# Fitting an antibody to a charged helical surface

A surface crowded with charged side chains poses a chemical problem: each group that a binder buries gives up water and needs a suitable partner in return. The site considered here, on a DUF4351 domain-containing protein from Halomonas, is mostly helical and mixes aspartates, glutamate and arginines with a tryptophan. The binder is an antibody Fv. All structures here are predicted, and each outcome comes from scoring a modelled interface rather than from an experiment.

Target sequence: MLAENLESWAQKEQMKGEQRGRLDEARDNLRAQLSFKFGDVPSWVEDRIDRADHAQLKNWLRDILFADSVDEMFKQ

Starting antibody: VH: QVQLVQSGAEVKKPGASVKVSCKASGYTSTSYIMHWVRQAPGQGLEWMGRIIFSIGDTKYAPRLQDRVTMTRDTSTSTVYMELSSLRSEDTAVYYCARLRLAGGDYWGQGTTVTVSS VL: DVVMTQSPLSLPVTLGQPASISCKSSQSLVLSDGVSVLNWFQQRPGQSPRRLIYEGSNRASGVPDRFSGSGSGTDFTLKISRVEAEDVGVYYCMQLLQYPITFGQGTRLEIK

Predicted starting complex, target first:
């Protein structure tokens, strides 16, 4: 009973760590691709990337393949 | 809870350097941007620069870029700001900040640096 | 650099009355999607700054609805519909259009 509670807690902590890792990887990849494709990016773009959730980051990783400009890519 | 804890107050003479630390606790993400903002006594806020923690990339305010260096230590989740060739005008409270819009901003408690002869 | 200019610099207000702070930028802050990248911060006495408004008019999490931001382009306004004692402090606008990030000079709000 107690051991099962510790295992459940540990599984939850591992899932949190994996979720943070995927978020970090997505954000780092997006920044690298933006730097490669567009060079320096403006502060408002960096701010939007910093506050985005994982789903939005994945959308931008897809969008950058076809984007002509940073402005078009990050407009809302 | 995420907290940014800064190093303690410093008193320096003109011409010296100061290095202020900012440690993230409760914070395991590595892809964040850390900003540094200072505030002279009775004055407004001045942006000094930012560092992207995961890759160490920096941008500095042009007024300060010949005197400021920002670094980080990934093993301790700590960001550093070093300001050289100190002048009396550098007397200020120095803040580290994560300026995240939707999740709320995180600010350090501030580090007072006093430059006097 | 984008220069941010606030007015007034000092704002005495009676409790319960509205307050209005103006911020003007030296160049347009509006993006191609119509969003202005203008932020408002509050700094209470002895505290670190706190963001109130982002992207012109959006309240940050936990900010009371008596705070509102408006304006576009180069002219922006922060309004407090009914000033409370806890609203004492200095208010700053900040632009995110480009580096270097720049703030207005600040508006000190006091209860008279």

Numbering is sequential along each chain and follows no antibody scheme. Each mutant is made from the working design, the best so far, and compared with it.

## Around target Ser43 and Trp44

The first mutant has serine in place of heavy-chain Asp57 and phenylalanine in place of light-chain Leu96. Asp57, in CDR-H2, has no consistent target contact. Leu96, in CDR-L3, lies against target Trp44 and Asp47, and its backbone hydrogen-bonds to target Ser43 and the Trp44 backbone. Predicted binding is stronger, and both edits enter the working design.

Phe96 keeps the backbone bonds and rests on Asp47, though no longer on Trp44. Elsewhere, a backbone bond from heavy-chain Ser31 to target Asp24 and a salt bridge from light-chain Glu55 to target Arg48 disappear. The ring may cover the helix better, or removing a negative charge may suit this carboxylate-rich site, but neither edit can be credited alone.

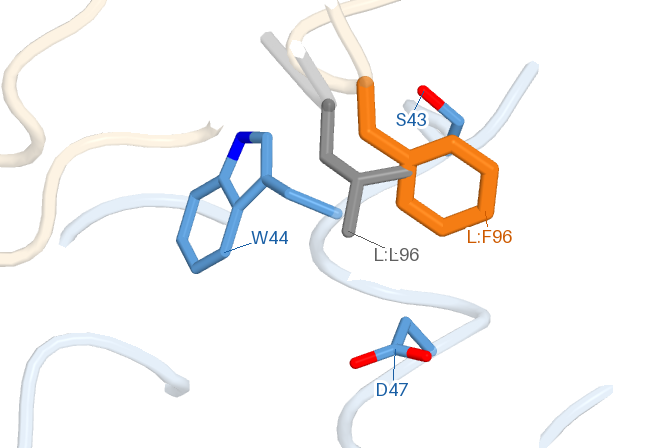
Phenylalanine (orange) in place of light-chain Leu96 (gray), with target Ser43, Trp44 and Asp47 (blue). The close-ups each come from a single predicted structure, whose polar contacts are dashed; a bond that most other predictions lack is treated as absent in the text.

Next come arginine in place of heavy-chain Tyr32 and tyrosine in place of light-chain Leu31. Tyr32, in CDR-H1, only grazes target Asp50, while Leu31, in CDR-L1, sits against target Trp44. The modelled interaction gets weaker, and the pair is dropped. Arg32 forms no salt bridge with Asp50, and Tyr31 simply takes over the tryptophan contact. Heavy-chain Ser31 loses hydrogen bonds to target Asp24, Arg27 and Arg31, which suggests a disturbance of CDR-H1.

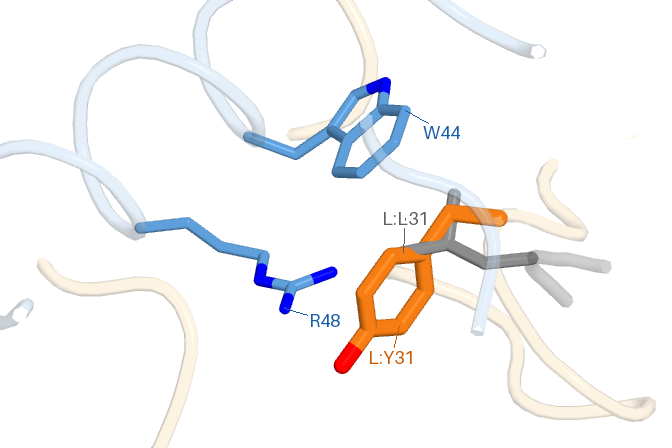
Tyrosine in place of light-chain Leu31, with target Trp44 and Arg48.

Another mutant puts tyrosine in place of light-chain Phe96 and proline in place of light-chain Tyr99. Phe96 contacts target Ser43, Trp44 and Asp47; Tyr99 leans on target Ser43 and Glu46 and hydrogen-bonds to the latter. This mutant is far inferior by the score and is discarded. No reliable pose emerges, so its contacts are unknown. Proline removes the ring and hydroxyl of tyrosine and constrains the backbone, a plausible cost, although the added hydroxyl at position 96 could also contribute.

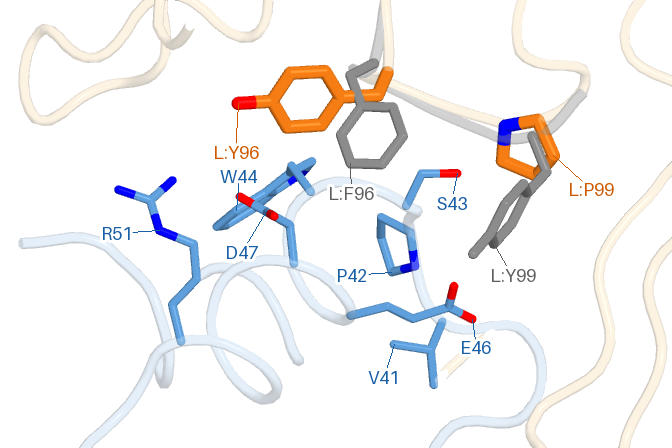
Tyrosine in place of light-chain Phe96 and proline in place of light-chain Tyr99, with target residues including Ser43, Trp44, Glu46 and Asp47.

## Facing target Glu46, Asp50 and Arg51

Tyrosine in place of heavy-chain Arg98 changes a CDR-H3 residue that forms a salt bridge with target Asp50. The edit is expected to reduce affinity greatly, so arginine stays. The model cannot place the antibody with confidence. A neutral ring cannot supply the charge that complements Asp50, which is the likely reason.

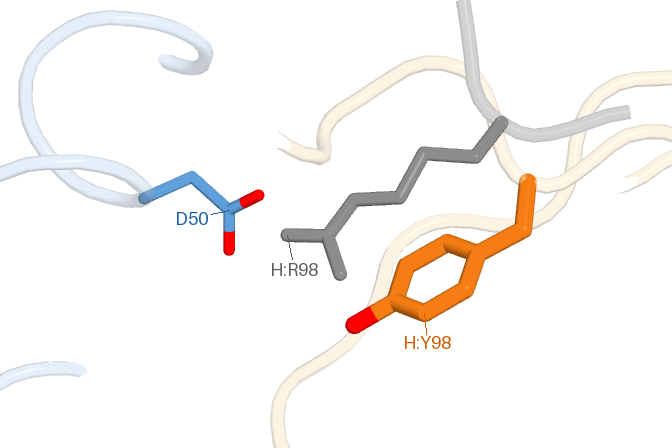
Tyrosine in place of heavy-chain Arg98, with target Asp50.

Now take lysine in place of heavy-chain Arg50, together with phenylalanine in place of light-chain Leu97. Arg50, in CDR-H2, pairs with target Glu46, and the backbone of Leu97, in CDR-L3, bonds to target Ser43. The mutant is predicted to bind more weakly, and neither edit is kept. Its pose is uncertain. Lysine preserves the charge but may lack the reach and hydrogen-bonding geometry of arginine; its effect cannot be separated from that of the phenylalanine.

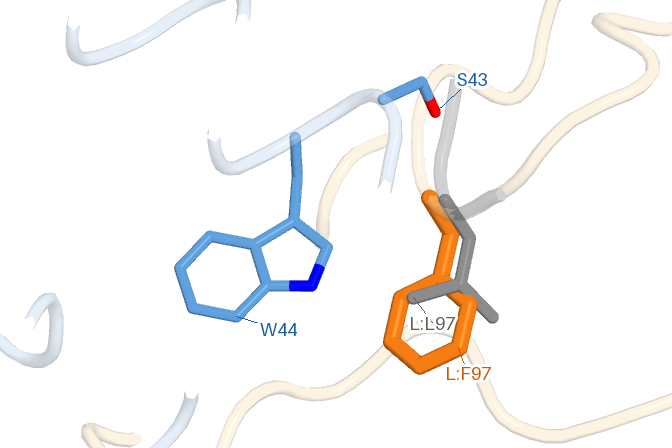
Phenylalanine in place of light-chain Leu97, with target Ser43 and Trp44.

Lysine in place of heavy-chain Ala102 lengthens a CDR-H3 side chain that just brushes target Arg51. Predicted binding is weaker, and alanine remains. There is no dependable pose to inspect, but a long, positive side chain beside an arginine could cause both repulsion and crowding.

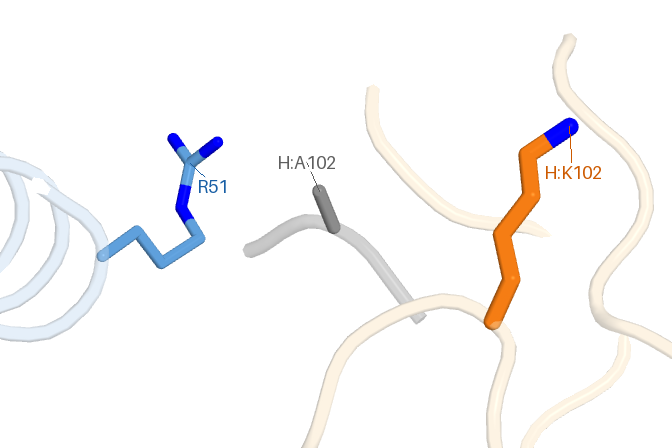
Lysine in place of heavy-chain Ala102, laid onto the earlier design's pose, with target Arg51.

## CDR-L1 and the region of target Arg48

Glutamate in place of light-chain Asp33 adds a methylene to a residue that forms a salt bridge with target Arg48 and lies against target Lys75. By the score, the mutant is inferior, and it is set aside. Glu33 keeps both contacts. Across the interface, heavy-chain Ser31 exchanges its hydrogen bonds to target Asp24, Arg27 and Arg31 for new ones to Asp28 and Arg31, and heavy-chain Ile33 also meets Arg31. The longer side chain may keep its salt bridge by shifting how the antibody sits.

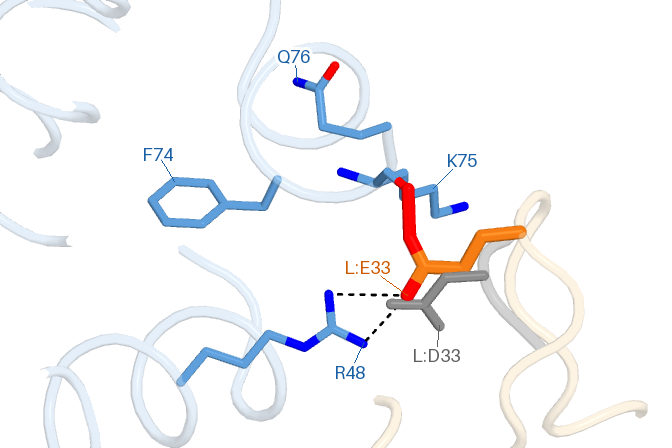
Glutamate in place of light-chain Asp33, with target Arg48, Phe74, Lys75 and Gln76.

Threonine in place of light-chain Val35 swaps a methyl for a hydroxyl on a residue in marginal contact with target Arg48. The modelled interaction gets stronger, and the edit joins the working design. Thr35 hydrogen-bonds to Arg48, and heavy-chain Arg100 gains contact with target Arg51. Threonine has nearly the shape of valine, so it probably gives the arginine a polar partner without demanding more room.

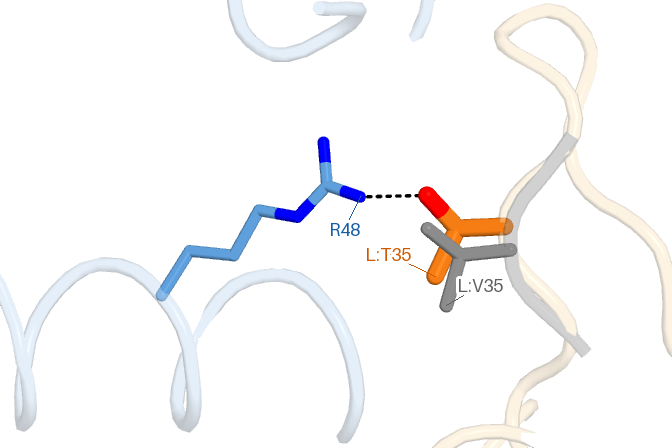
Threonine in place of light-chain Val35, with target Arg48.

In the same loop, leucine in place of light-chain Val30 alters a position with no lasting target contact. This mutant is predicted to bind more weakly, so valine is retained. Leu30 does not engage the target either, yet contacts move elsewhere. Light-chain Glu55 regains its salt bridge with target Arg48, among other gains, while heavy-chain Arg100 loses one with target Asp50 and heavy-chain Leu101 loses a backbone bond to target Asp47. The effect appears indirect, and the contacts do not reveal how it arises.

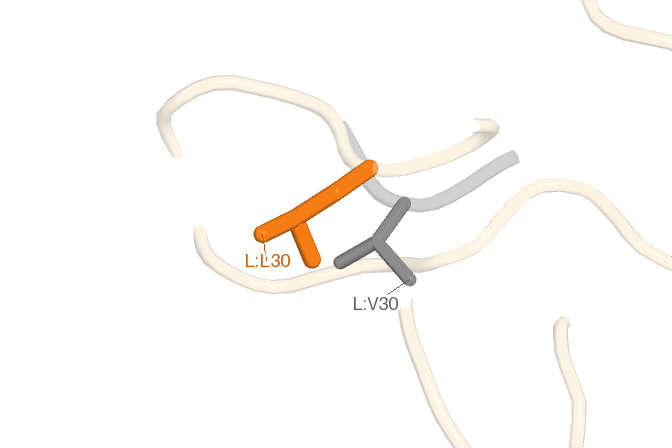
Leucine in place of light-chain Val30, with no target residue near enough to draw.

## The central loops and their neighbours

Valine in place of light-chain Leu97 shortens a CDR-L3 residue that, in the current working design, only skims target Pro42, Ser43 and Trp44. Predicted binding is much weaker, and the edit is rejected. Val97 makes a backbone bond to Ser43, but again heavy-chain Arg100 loses its salt bridge to target Asp50 and heavy-chain Leu101 its bond to target Asp47. Valine branches next to the backbone, which may reshape CDR-L3 and unsettle the adjacent CDR-H3.

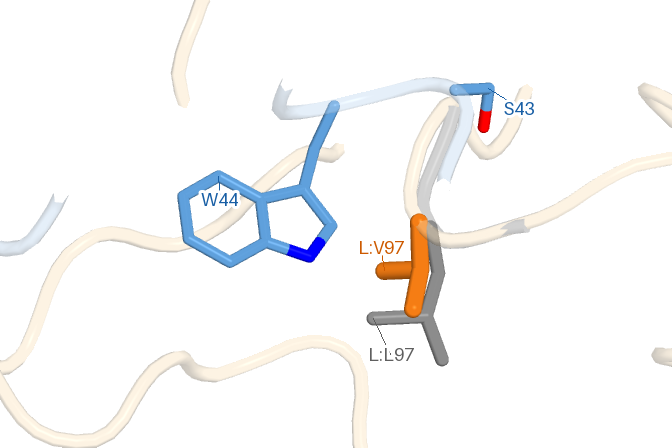
Valine in place of light-chain Leu97, with target Ser43 and Trp44.

At the base of CDR-H3, glycine in place of heavy-chain Asp105 removes a side chain with no regular target partner. This edit is expected to enhance affinity and is carried forward. Gly105 has no steady contact either. Heavy-chain Ser29 now meets target Arg20, while light-chain Asp33 loses a bond to the backbone of target Gln76, changes that hardly explain the gain. Greater loop freedom or the removal of a negative charge may be responsible.

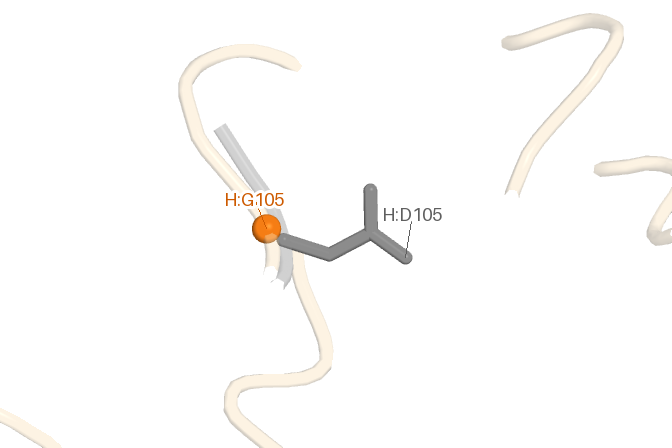
Glycine in place of heavy-chain Asp105, with no target residue near enough to draw.

Serine in place of light-chain Gln98 trims a CDR-L3 residue whose backbone hydrogen-bonds to target Ser43. Predicted binding is essentially unchanged, and the working design keeps glutamine. Ser98 makes the same bond, which suggests that this contact does not need the long amide side chain.

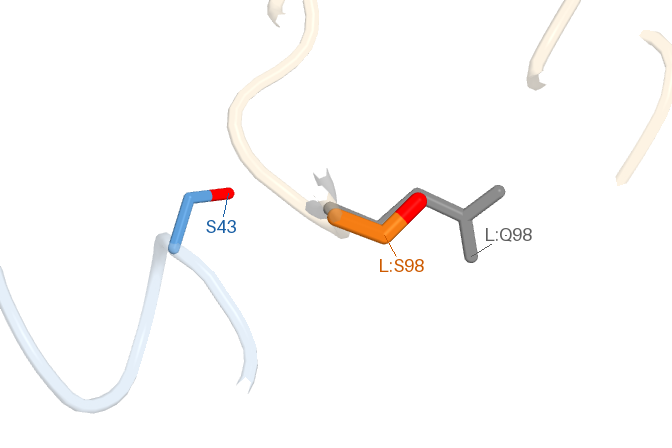
Serine in place of light-chain Gln98, with target Ser43.

Phenylalanine in place of heavy-chain Ile33 enlarges a CDR-H1 residue that rests against target Asp50. The modelled interaction gets much weaker, so isoleucine stays. The ring touches target Arg31 and Glu46 as well as Asp50, but heavy-chain Ser31 loses a hydrogen bond to target Asp24, and light-chain Glu55 loses its salt bridge to target Arg51. Wider contact can be costly: the ring may shield charged groups from water while displacing polar pairs elsewhere.

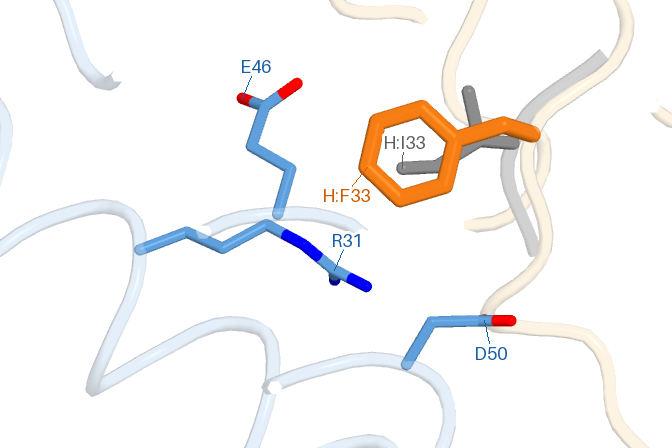
Phenylalanine in place of heavy-chain Ile33, with target Arg31, Glu46 and Asp50.

Tyrosine in place of light-chain Leu97 returns to the position at the fringe of target Pro42, Ser43 and Trp44. The mutant is about level by the score and is not adopted. Tyr97 lies against Trp44, as light-chain Val37 now does, while heavy-chain Leu101 loses its packing against target Asp47. These changes may cancel. Tyrosine, like leucine, is unbranched at the beta carbon, consistent with the idea that branching was the difficulty with valine.

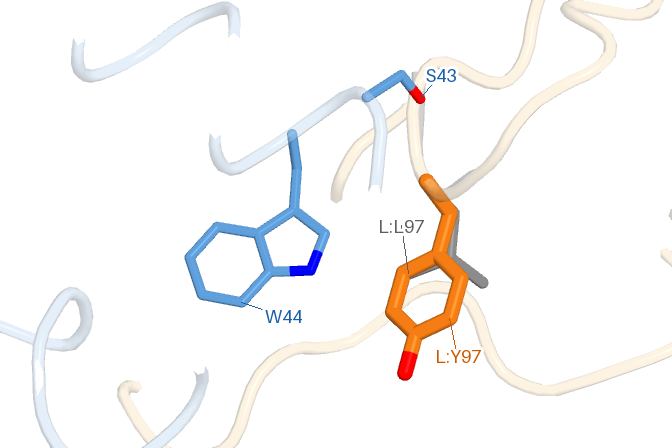
Tyrosine in place of light-chain Leu97, with target Ser43 and Trp44.

The next mutant combines serine in place of heavy-chain Gly103 with threonine in place of light-chain Gln98. Gly103, in CDR-H3, lightly touches target Arg51, and Gln98 makes its backbone bond to target Ser43. Together the edits are expected to reduce affinity, and both are left behind. Ser103 has no stable target contact, Thr98 keeps the bond, and CDR-H1 loses packing against target Arg20 and Arg27. Either the loss of glycine's flexibility or threonine's branching could alter a loop.

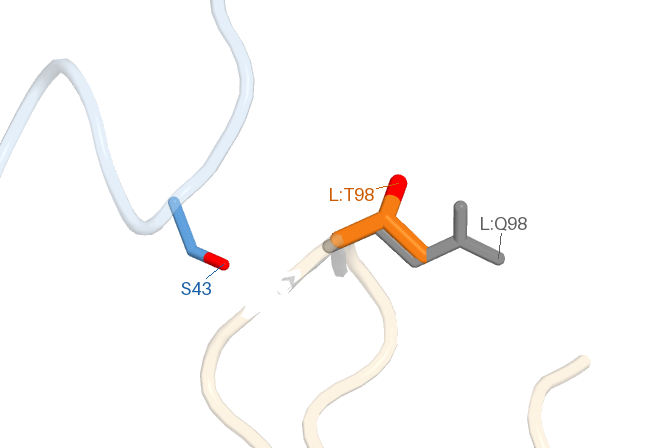
Threonine in place of light-chain Gln98, with target Ser43.

Proline in place of light-chain Val37 changes a CDR-L1 residue in glancing contact with target Trp44. The modelled interaction stays about the same, and valine is kept. Pro37 makes no persistent target contact, while light-chain Ser32 comes to rest against target Lys75. The original contact was probably too marginal for its loss to matter.

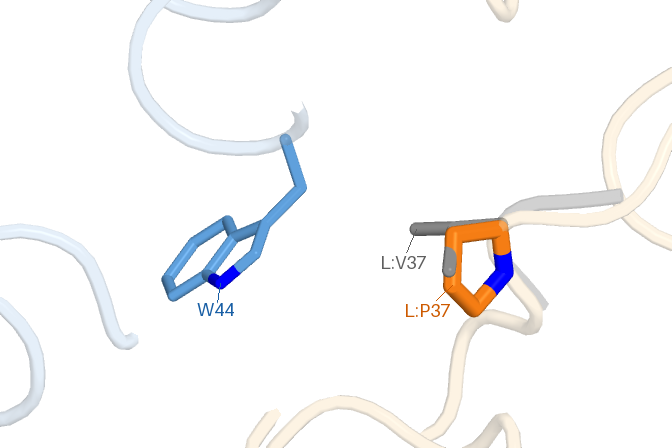
Proline in place of light-chain Val37, with target Trp44.

## The whole interface

The best design overall has serine in place of heavy-chain Asp57, glycine in place of heavy-chain Asp105, threonine in place of light-chain Val35 and phenylalanine in place of light-chain Leu96. It is far superior to the starting antibody by the score, although its interface is predicted with only moderate confidence.

Its sequence: VH: QVQLVQSGAEVKKPGASVKVSCKASGYTSTSYIMHWVRQAPGQGLEWMGRIIFSIGSTKYAPRLQDRVTMTRDTSTSTVYMELSSLRSEDTAVYYCARLRLAGGGYWGQGTTVTVSS VL: DVVMTQSPLSLPVTLGQPASISCKSSQSLVLSDGTSVLNWFQQRPGQSPRRLIYEGSNRASGVPDRFSGSGSGTDFTLKISRVEAEDVGVYYCMQFLQYPITFGQGTRLEIK

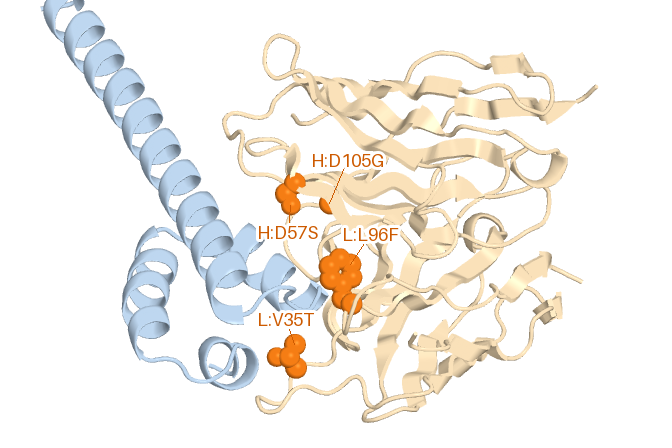
The whole final complex, with the target pale blue, the binder pale orange and side chains that differ from the start as orange spheres.

For this target, the predictions favor charges matched locally. Heavy-chain Arg98 and Arg100 pair with target Asp50, heavy-chain Arg50 with target Glu46, and heavy-chain Lys59 with target Asp40. The target's arginines take acidic or small polar partners: light-chain Asp33 and Thr35 for Arg48, and light-chain Glu55 for Arg51. Small hydroxyl-bearing residues at heavy-chain positions 29 to 31 hold target Asp24, though they were never edited.

Around target Ser43 and Trp44, the favored arrangement combines CDR-L3 backbone bonds with packing from light-chain Leu31, Phe96 and Tyr99. Light-chain position 97 accepts leucine or tyrosine, and position 98 glutamine or serine. Away from direct contact, the predictions prefer glycine to aspartate at heavy-chain 105 and valine to leucine at light-chain 30.

The single edits they disfavor most are an uncharged ring at heavy-chain 98, aromatic bulk at heavy-chain 33 and valine at light-chain 97. They also argue against lysine beside target Arg51 and a longer acid at light-chain 33. Overall, they favor adding a polar partner where it fits without displacing the pairs already in place.